Engineer: The target is a bacterial mRNA interferase: MLSHPPRQWHVYVVDLAPRVGTKPGKQRPCIAVQPSEFAEAGHPSTVILPLTSRVIPTDAFPLRVRIPAGVGGLKRESDALVDQILAWDNSLFREELGWLPEAVQDALRRAMIDFLDLGE

The starting design is a 94-residue minibinder: NEDSWETQMEKFDEYDLGYLEDLVKVGQAHIIRLKKTAKKIKESDGSDLEDLIAEYKDLMKKFKEILKEYAEEKAKVKGAEIFDKYDPELFGFQ

Predicted complex (target, then binder):
Amino acid sequence: MLSHPPRQWHVYVVDLAPRVGTKPGKQRPCIAVQPSEFAEAGHPSTVILPLTSRVIPTDAFPLRVRIPAGVGGLKRESDALVDQILAWDNSLFREELGWLPEAVQDALRRAMIDFLDLGE
Amino acid sequence: NEDSWETQMEKFDEYDLGYLEDLVKVGQAHIIRLKKTAKKIKESDGSDLEDLIAEYKDLMKKFKEILKEYAEEKAKVKGAEIFDKYDPELFGFQ
Repeated sequence: MLSHPPRQWHVYVVDLAPRVGTKPGKQRPCIAVQPSEFAEAGHPSTVILPLTSRVIPTDAFPLRVRIPAGVGGLKRESDALVDQILAWDNSLFREELGWLPEAVQDALRRAMIDFLDLGE
Repeated sequence: NEDSWETQMEKFDEYDLGYLEDLVKVGQAHIIRLKKTAKKIKESDGSDLEDLIAEYKDLMKKFKEILKEYAEEKAKVKGAEIFDKYDPELFGFQ
């Protein structure tokens, strides 16, 4: 259980498929991309990008942004899945792993702008 | 133990048809970018043409790398024949 609301540009372990009976749960790291002020004001969900450790070895812009091993509290090199952006209930955020440096934040901004057609 | 989140993510990612699906998506994204860049080249009056051609060549190189990775992974994954329908789409650009 988090001691504070999810914060933008931090990496969280999120339960994307909670356990049901004997069916295993599906936890994975996710990047909070929603401005922190919304969760602080009581907004009950946070917009996230899921991460995968099965990276694509070539440039996958704009669908993926590479996160190096050791960044954001991640032990393994990972890809942020820009095209799988989603909102998720704050109560299912299990653990804060770390924060992302500005260069990674900028790469994520560029990929989301391109994918969602928000630029020129 | 019911496993750490690292172990859960690893188990979900292993032998996962989702990775092949992701490779198809990335290939399609490259085709879209190649088409957009080709249109810009056709419409250019020269001022940015050298940069656009370099971008097109880089995108084509990366697209070929995605096709190679897709073919290698498709050969490894049980049940991957369901992806046969994508082969014309991924190769039709060439």

Where do they meet?

Analyst: Binder helix 1 lies against target strands around Lys26 to Pro29, while helices 2 and 3 meet the target loop from Ser53 to Leu63. Every structure and outcome here reflects a computer model's view of the interface, and none is a laboratory measurement.

Engineer: Each trial edits the baseline, the best binder so far. What does p.Asp13Tyr do?

Analyst: Asp13 forms a salt bridge with target Arg28 and hydrogen bonds with Thr52, Ser53 and Arg54. Predicted affinity holds about level, and the baseline stays. Tyrosine finds no steady partner, so the contacts don't explain why the edit is tolerated.

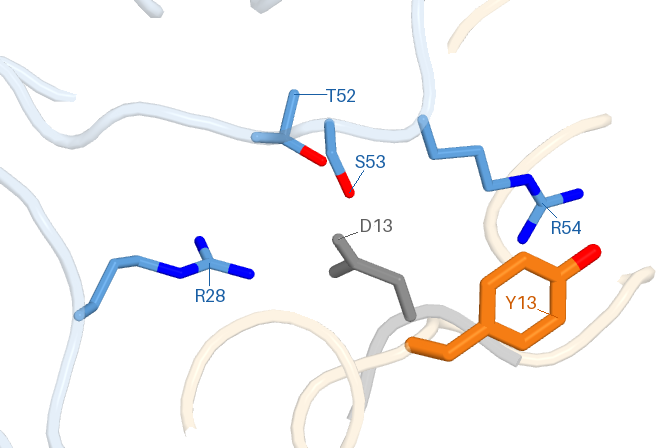
The edit p.Asp13Tyr, old side chain gray and new orange, with target Arg28, Thr52, Ser53 and Arg54 in blue. Here and below, any dashes link polar atoms that lie close in one sampled model; the discussion ignores those that don't recur across predictions.

Engineer: And p.Tyr19Phe?

Analyst: Tyr19 rests against target Arg54 and Ile56. The variant is expected to be a far stronger binder and becomes the baseline. Phenylalanine touches the same residues. Shedding the hydroxyl may make the ring easier to bury in this setting, though the contacts leave the gain unexplained.

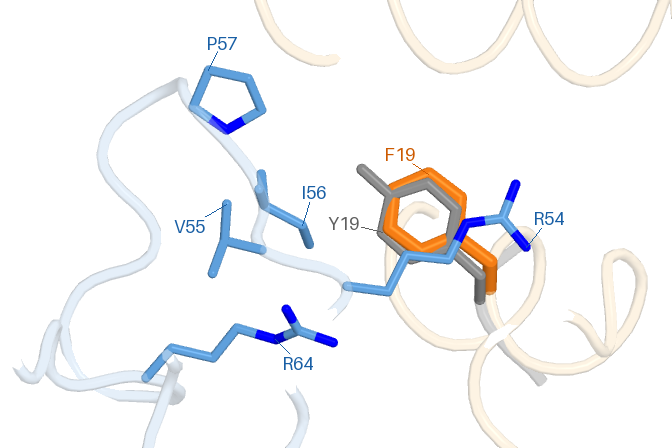
The edit p.Tyr19Phe beside target Arg54, Val55 and Ile56.

Engineer: What about p.Phe19Gln?

Analyst: That replaces the ring lying on target Arg54 and Ile56. Predicted affinity falls. Glutamine keeps Arg54 but loses Ile56, which probably prefers a nonpolar neighbor.

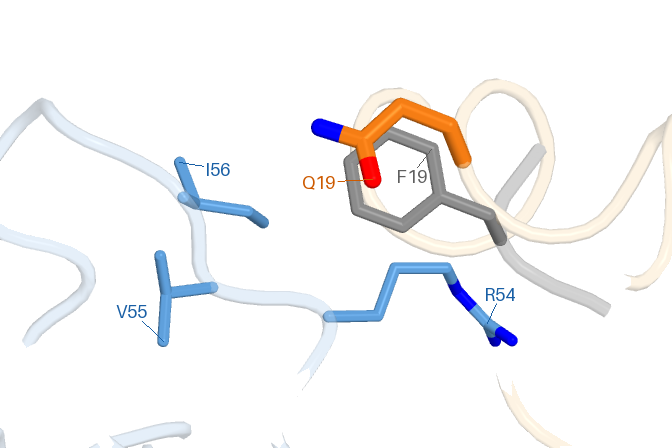
The edit p.Phe19Gln with target Arg54, Val55 and Ile56.

Engineer: How does p.Glu6Ile/p.Phe12Gln/p.Lys62Arg fare?

Analyst: Glu6 grazes target Lys75, Phe12 leans on target Lys26, and Lys62 forms a salt bridge with target Asp59. The combination is inferior by the score. Ile6 remains marginal, Gln12 keeps Lys26 and adds a hydrogen bond to target Arg28, and Arg62 touches Asp59 without the bridge. Losing the ring or the bridge could matter, but neither is isolated.

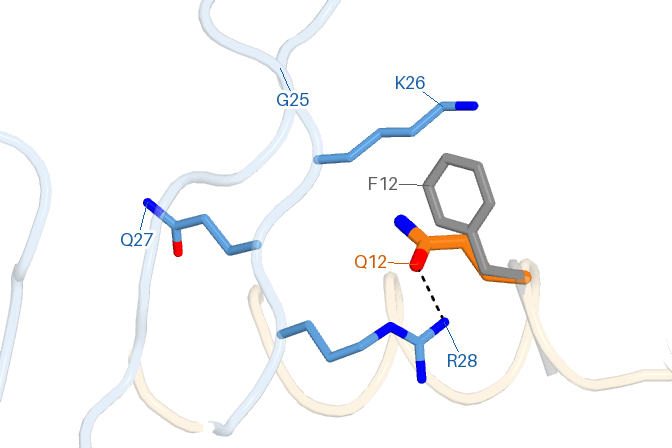
The edit p.Phe12Gln near target Lys26, Gln27 and Arg28.

Engineer: What happens with p.Arg33Phe?

Analyst: Arg33 lies against target Phe61 and hydrogen-bonds to its backbone. Predicted affinity falls sharply. The ring meets target Pro62 instead and cannot donate a hydrogen bond, which likely contributes to the loss.

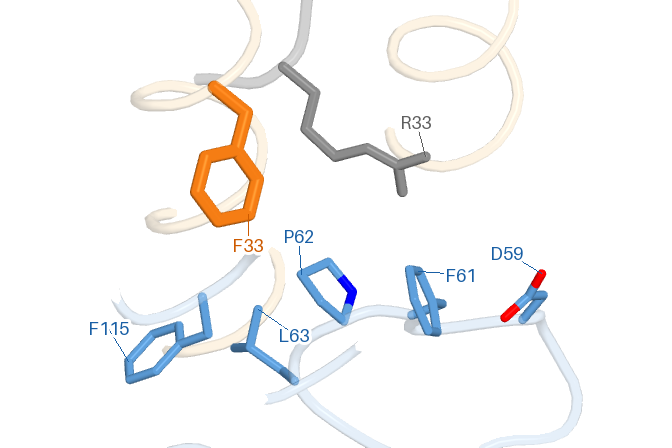
The edit p.Arg33Phe with target Asp59, Phe61 and Pro62.

Engineer: And p.Arg33Met?

Analyst: The same contacts with target Phe61 are at stake. This variant is expected to be a weaker binder. Methionine also settles on target Pro62, suggesting that a long, flexible chain cannot stand in for arginine's polar tip.

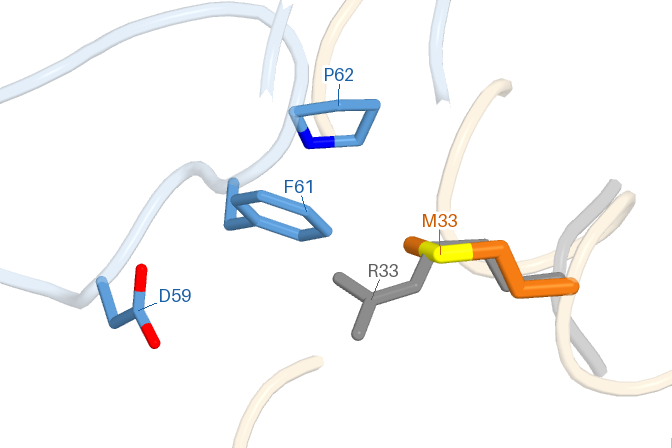
The edit p.Arg33Met with target Asp59, Phe61 and Pro62.

Engineer: What of p.Asp3Gln/p.Gln8Leu/p.Arg33Met?

Analyst: Asp3 pairs with target Arg19, while Gln8 and Arg33 hydrogen-bond to the target backbone at Gln27 and Phe61, respectively. The result is far inferior by the score. Gln3 and Leu8 have no lasting contacts, and Met33 meets target Pro62. The binder shifts, and its Trp5 leaves target Val13, Pro29 and Leu97. The drop exceeds that of p.Arg33Met alone, so the other edits together may loosen helix 1.

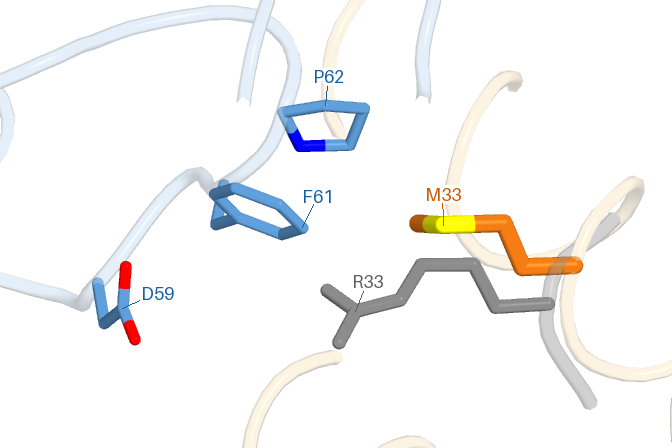
The p.Arg33Met edit of this combination, near target Asp59, Phe61 and Pro62.

Engineer: How about p.His30Glu?

Analyst: His30 only brushes target Asp59. Predicted affinity falls steeply. Glutamate puts a negative charge beside that aspartate, so repulsion is the likely cause.

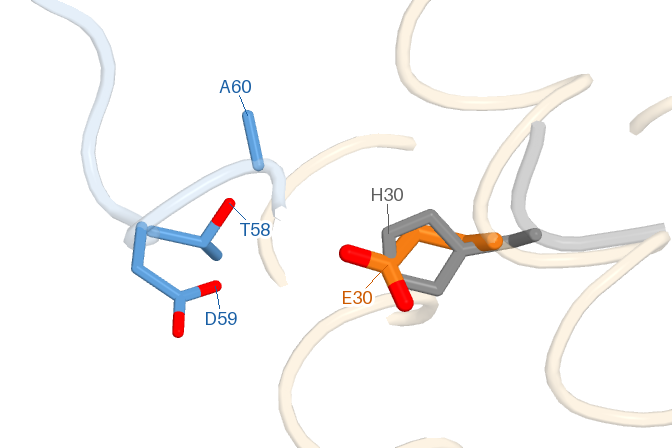
The edit p.His30Glu beside target Thr58, Asp59 and Ala60.

Engineer: And p.Trp5Phe?

Analyst: Trp5 covers target Val13, Pro29 and Leu97. The variant is inferior by the score. Phenylalanine reaches only Val13, and seems too small to span this hydrophobic patch.

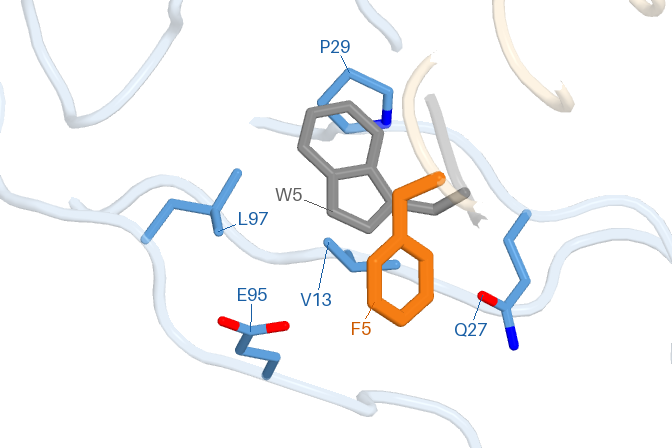
The edit p.Trp5Phe with target Val13, Pro29 and Leu97.

Engineer: What does p.Glu69Tyr do?

Analyst: Glu69 skims target Ile56, Pro57 and Thr58. Predicted affinity rises, and Tyr69 joins Phe19 in the baseline. The tyrosine sits against Pro57, plausibly helping because aromatic faces suit proline rings. Binder His30 also gains a hydrogen bond to target Asp59, while binder Lys62 loses its salt bridge there.

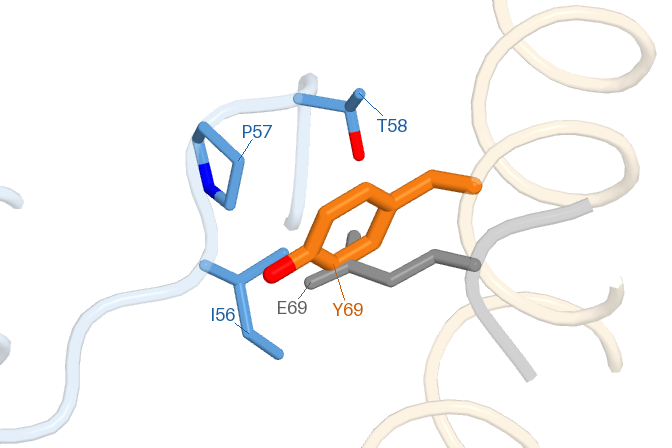
The edit p.Glu69Tyr near target Ile56, Pro57 and Thr58.

Engineer: How does p.Phe12Trp/p.Phe19Glu/p.Asp22Ile compare?

Analyst: Phe12 touches target Lys26, Phe19 now lies along target Arg54, Val55 and Ile56, and Asp22 pairs with target Arg64. This design is expected to be a much weaker binder. Trp12 adds target Arg28, Glu19 hardly reaches the loop, and Ile22 contacts Ile56 and Arg64 without a salt bridge. The missing ring at 19 and the lost charge pair are both plausible causes.

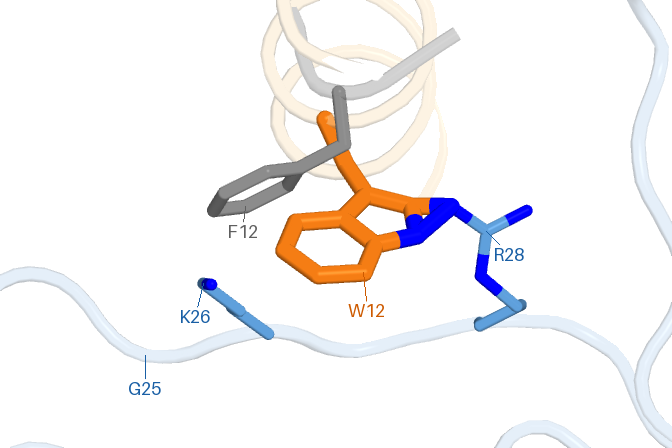
The edit p.Phe12Trp with target Gly25, Lys26 and Arg28.

Engineer: And p.Val26Glu?

Analyst: Val26 sits against target Ala60. Predicted affinity falls. Glutamate also reaches target Ile56 and Leu63, but these nonpolar neighbors probably make a poor home for a charge. Binder His30 and Arg33 lose interactions with target Asp59 too.

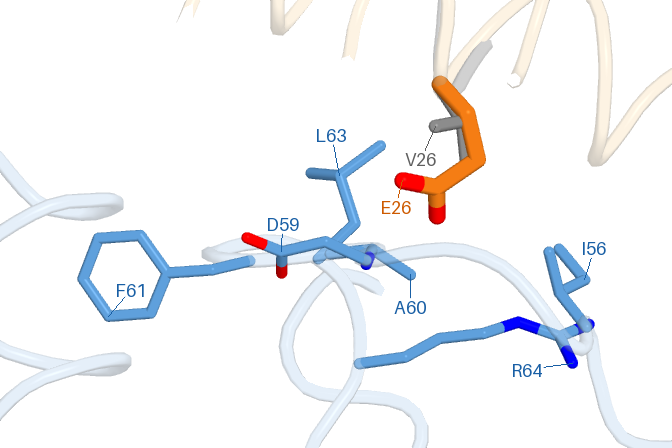
The edit p.Val26Glu among target Ile56, Ala60 and Leu63.

Engineer: What about p.Asp13Glu?

Analyst: Asp13 still bonds with target Arg28, Thr52, Ser53 and Arg54. The two designs are comparable by the score, so aspartate stays. Glutamate keeps the hydrogen bonds but loses the Arg28 salt bridge. Taken with the tyrosine trial, this suggests a tolerant position despite its many contacts.

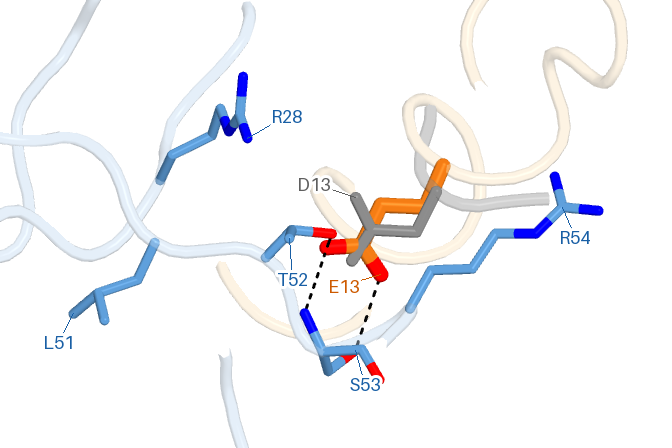
The edit p.Asp13Glu with target Arg28, Thr52, Ser53 and Arg54.

Engineer: And p.Asp16Tyr?

Analyst: Asp16 forms a salt bridge with target Arg54. Predicted affinity falls a long way. Tyrosine has no stable contact, and binder Met9, Phe12 and Asp13 each lose some packing. The bridge may help seat the neighboring helix.

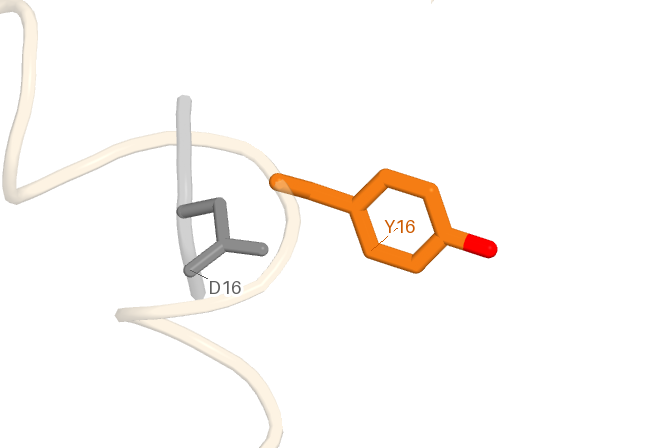
The edit p.Asp16Tyr, with the old binder laid onto the new pose and no target residue near enough to draw.

Engineer: What comes of p.Phe19Trp/p.Asp22Trp/p.Leu23Met?

Analyst: Phe19 lines target Arg54 to Ile56, Asp22 pairs with target Arg64, and Leu23 touches target Ile56. By the score, the variant is far inferior. Trp19 keeps the loop contacts, Trp22 moves to target Thr52 and Leu81, and Met23 disengages. The Arg64 bridge disappears, as does one from binder Lys25 to target Asp83. Added bulk may disturb helix 2, though no single edit can be blamed.

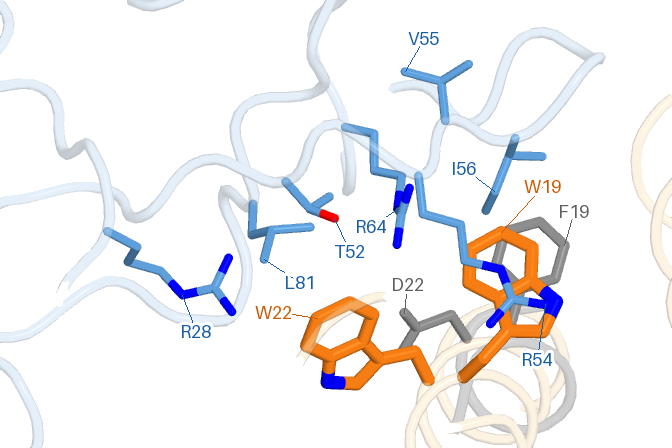
The edits p.Phe19Trp/p.Asp22Trp with target Thr52, Arg54, Ile56, Arg64 and Leu81.

Engineer: How about p.Glu14Gly/p.Phe19Tyr/p.Ile66His?

Analyst: Glu14 grazes target Arg54, Phe19 lines target Arg54 to Ile56, and Ile66 brushes target Ile56 and Thr58. The combination is expected to be a stronger binder and becomes the baseline. Gly14 stays marginal. Tyr19 rests on Arg54 and Ile56 and hydrogen-bonds to the backbone of target Val55, while His66 touches and hydrogen-bonds to Thr58. The starting Tyr19 lacks that backbone bond, which might explain why tyrosine is acceptable here, but the other edits could equally be offsetting a cost.

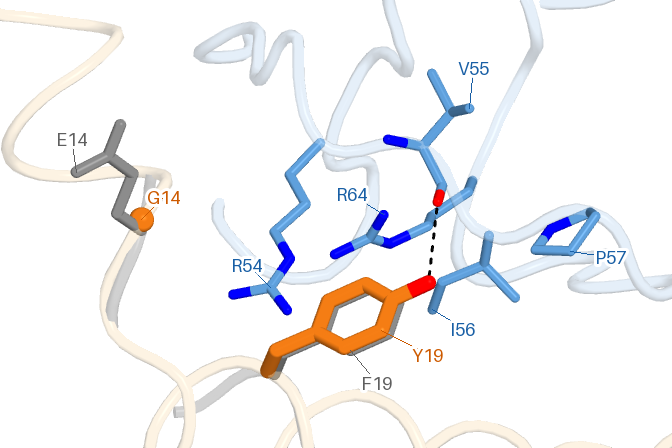
The edits p.Glu14Gly/p.Phe19Tyr with target Arg54, Val55 and Ile56.

Engineer: Which design is best overall?

Analyst: That baseline, which is expected to be a far stronger binder than the start. It carries p.Glu14Gly/p.Ile66His/p.Glu69Tyr, with position 19 back at tyrosine: NEDSWETQMEKFDGYDLGYLEDLVKVGQAHIIRLKKTAKKIKESDGSDLEDLIAEYKDLMKKFKEHLKYYAEEKAKVKGAEIFDKYDPELFGFQ

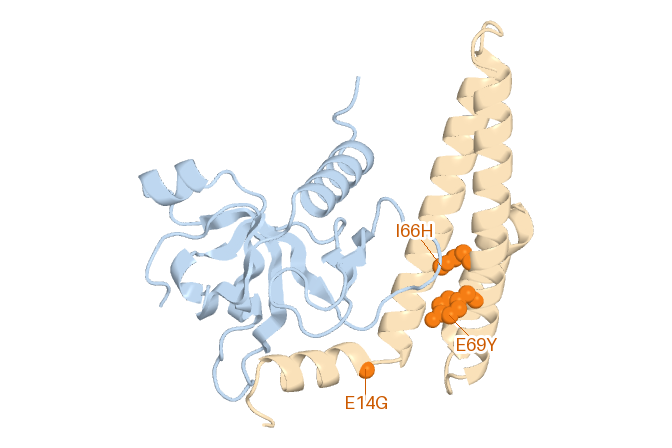
The final complex, target pale blue and binder pale orange, with side chains that differ from the start as orange spheres.

Engineer: So what does this target want from a binder?

Analyst: The predictions favor aromatic rings on its nonpolar patches: binder Trp5 across target Val13, Pro29 and Leu97, binder Tyr69 on target Pro57, and a ring at binder position 19 along target Arg54 and Ile56. Phenylalanine wins the direct comparison there, while tyrosine appears in the best combination, alongside binder His66 bonded to target Thr58.

They also favor specific polar partners: binder Arg33 donating to the backbone of target Phe61, and binder Asp16 pairing with target Arg54. Binder Asp22 opposite target Arg64 looks useful too, though that evidence comes only from combined edits. Binder position 13 tolerates both substitutions tried.

They disfavor negative charge at binder position 30, beside target Asp59, or at 26, where valine suits the nonpolar surroundings. They also argue against a smaller ring at 5, a polar chain without a ring at 19, and a hydrophobic replacement at 33.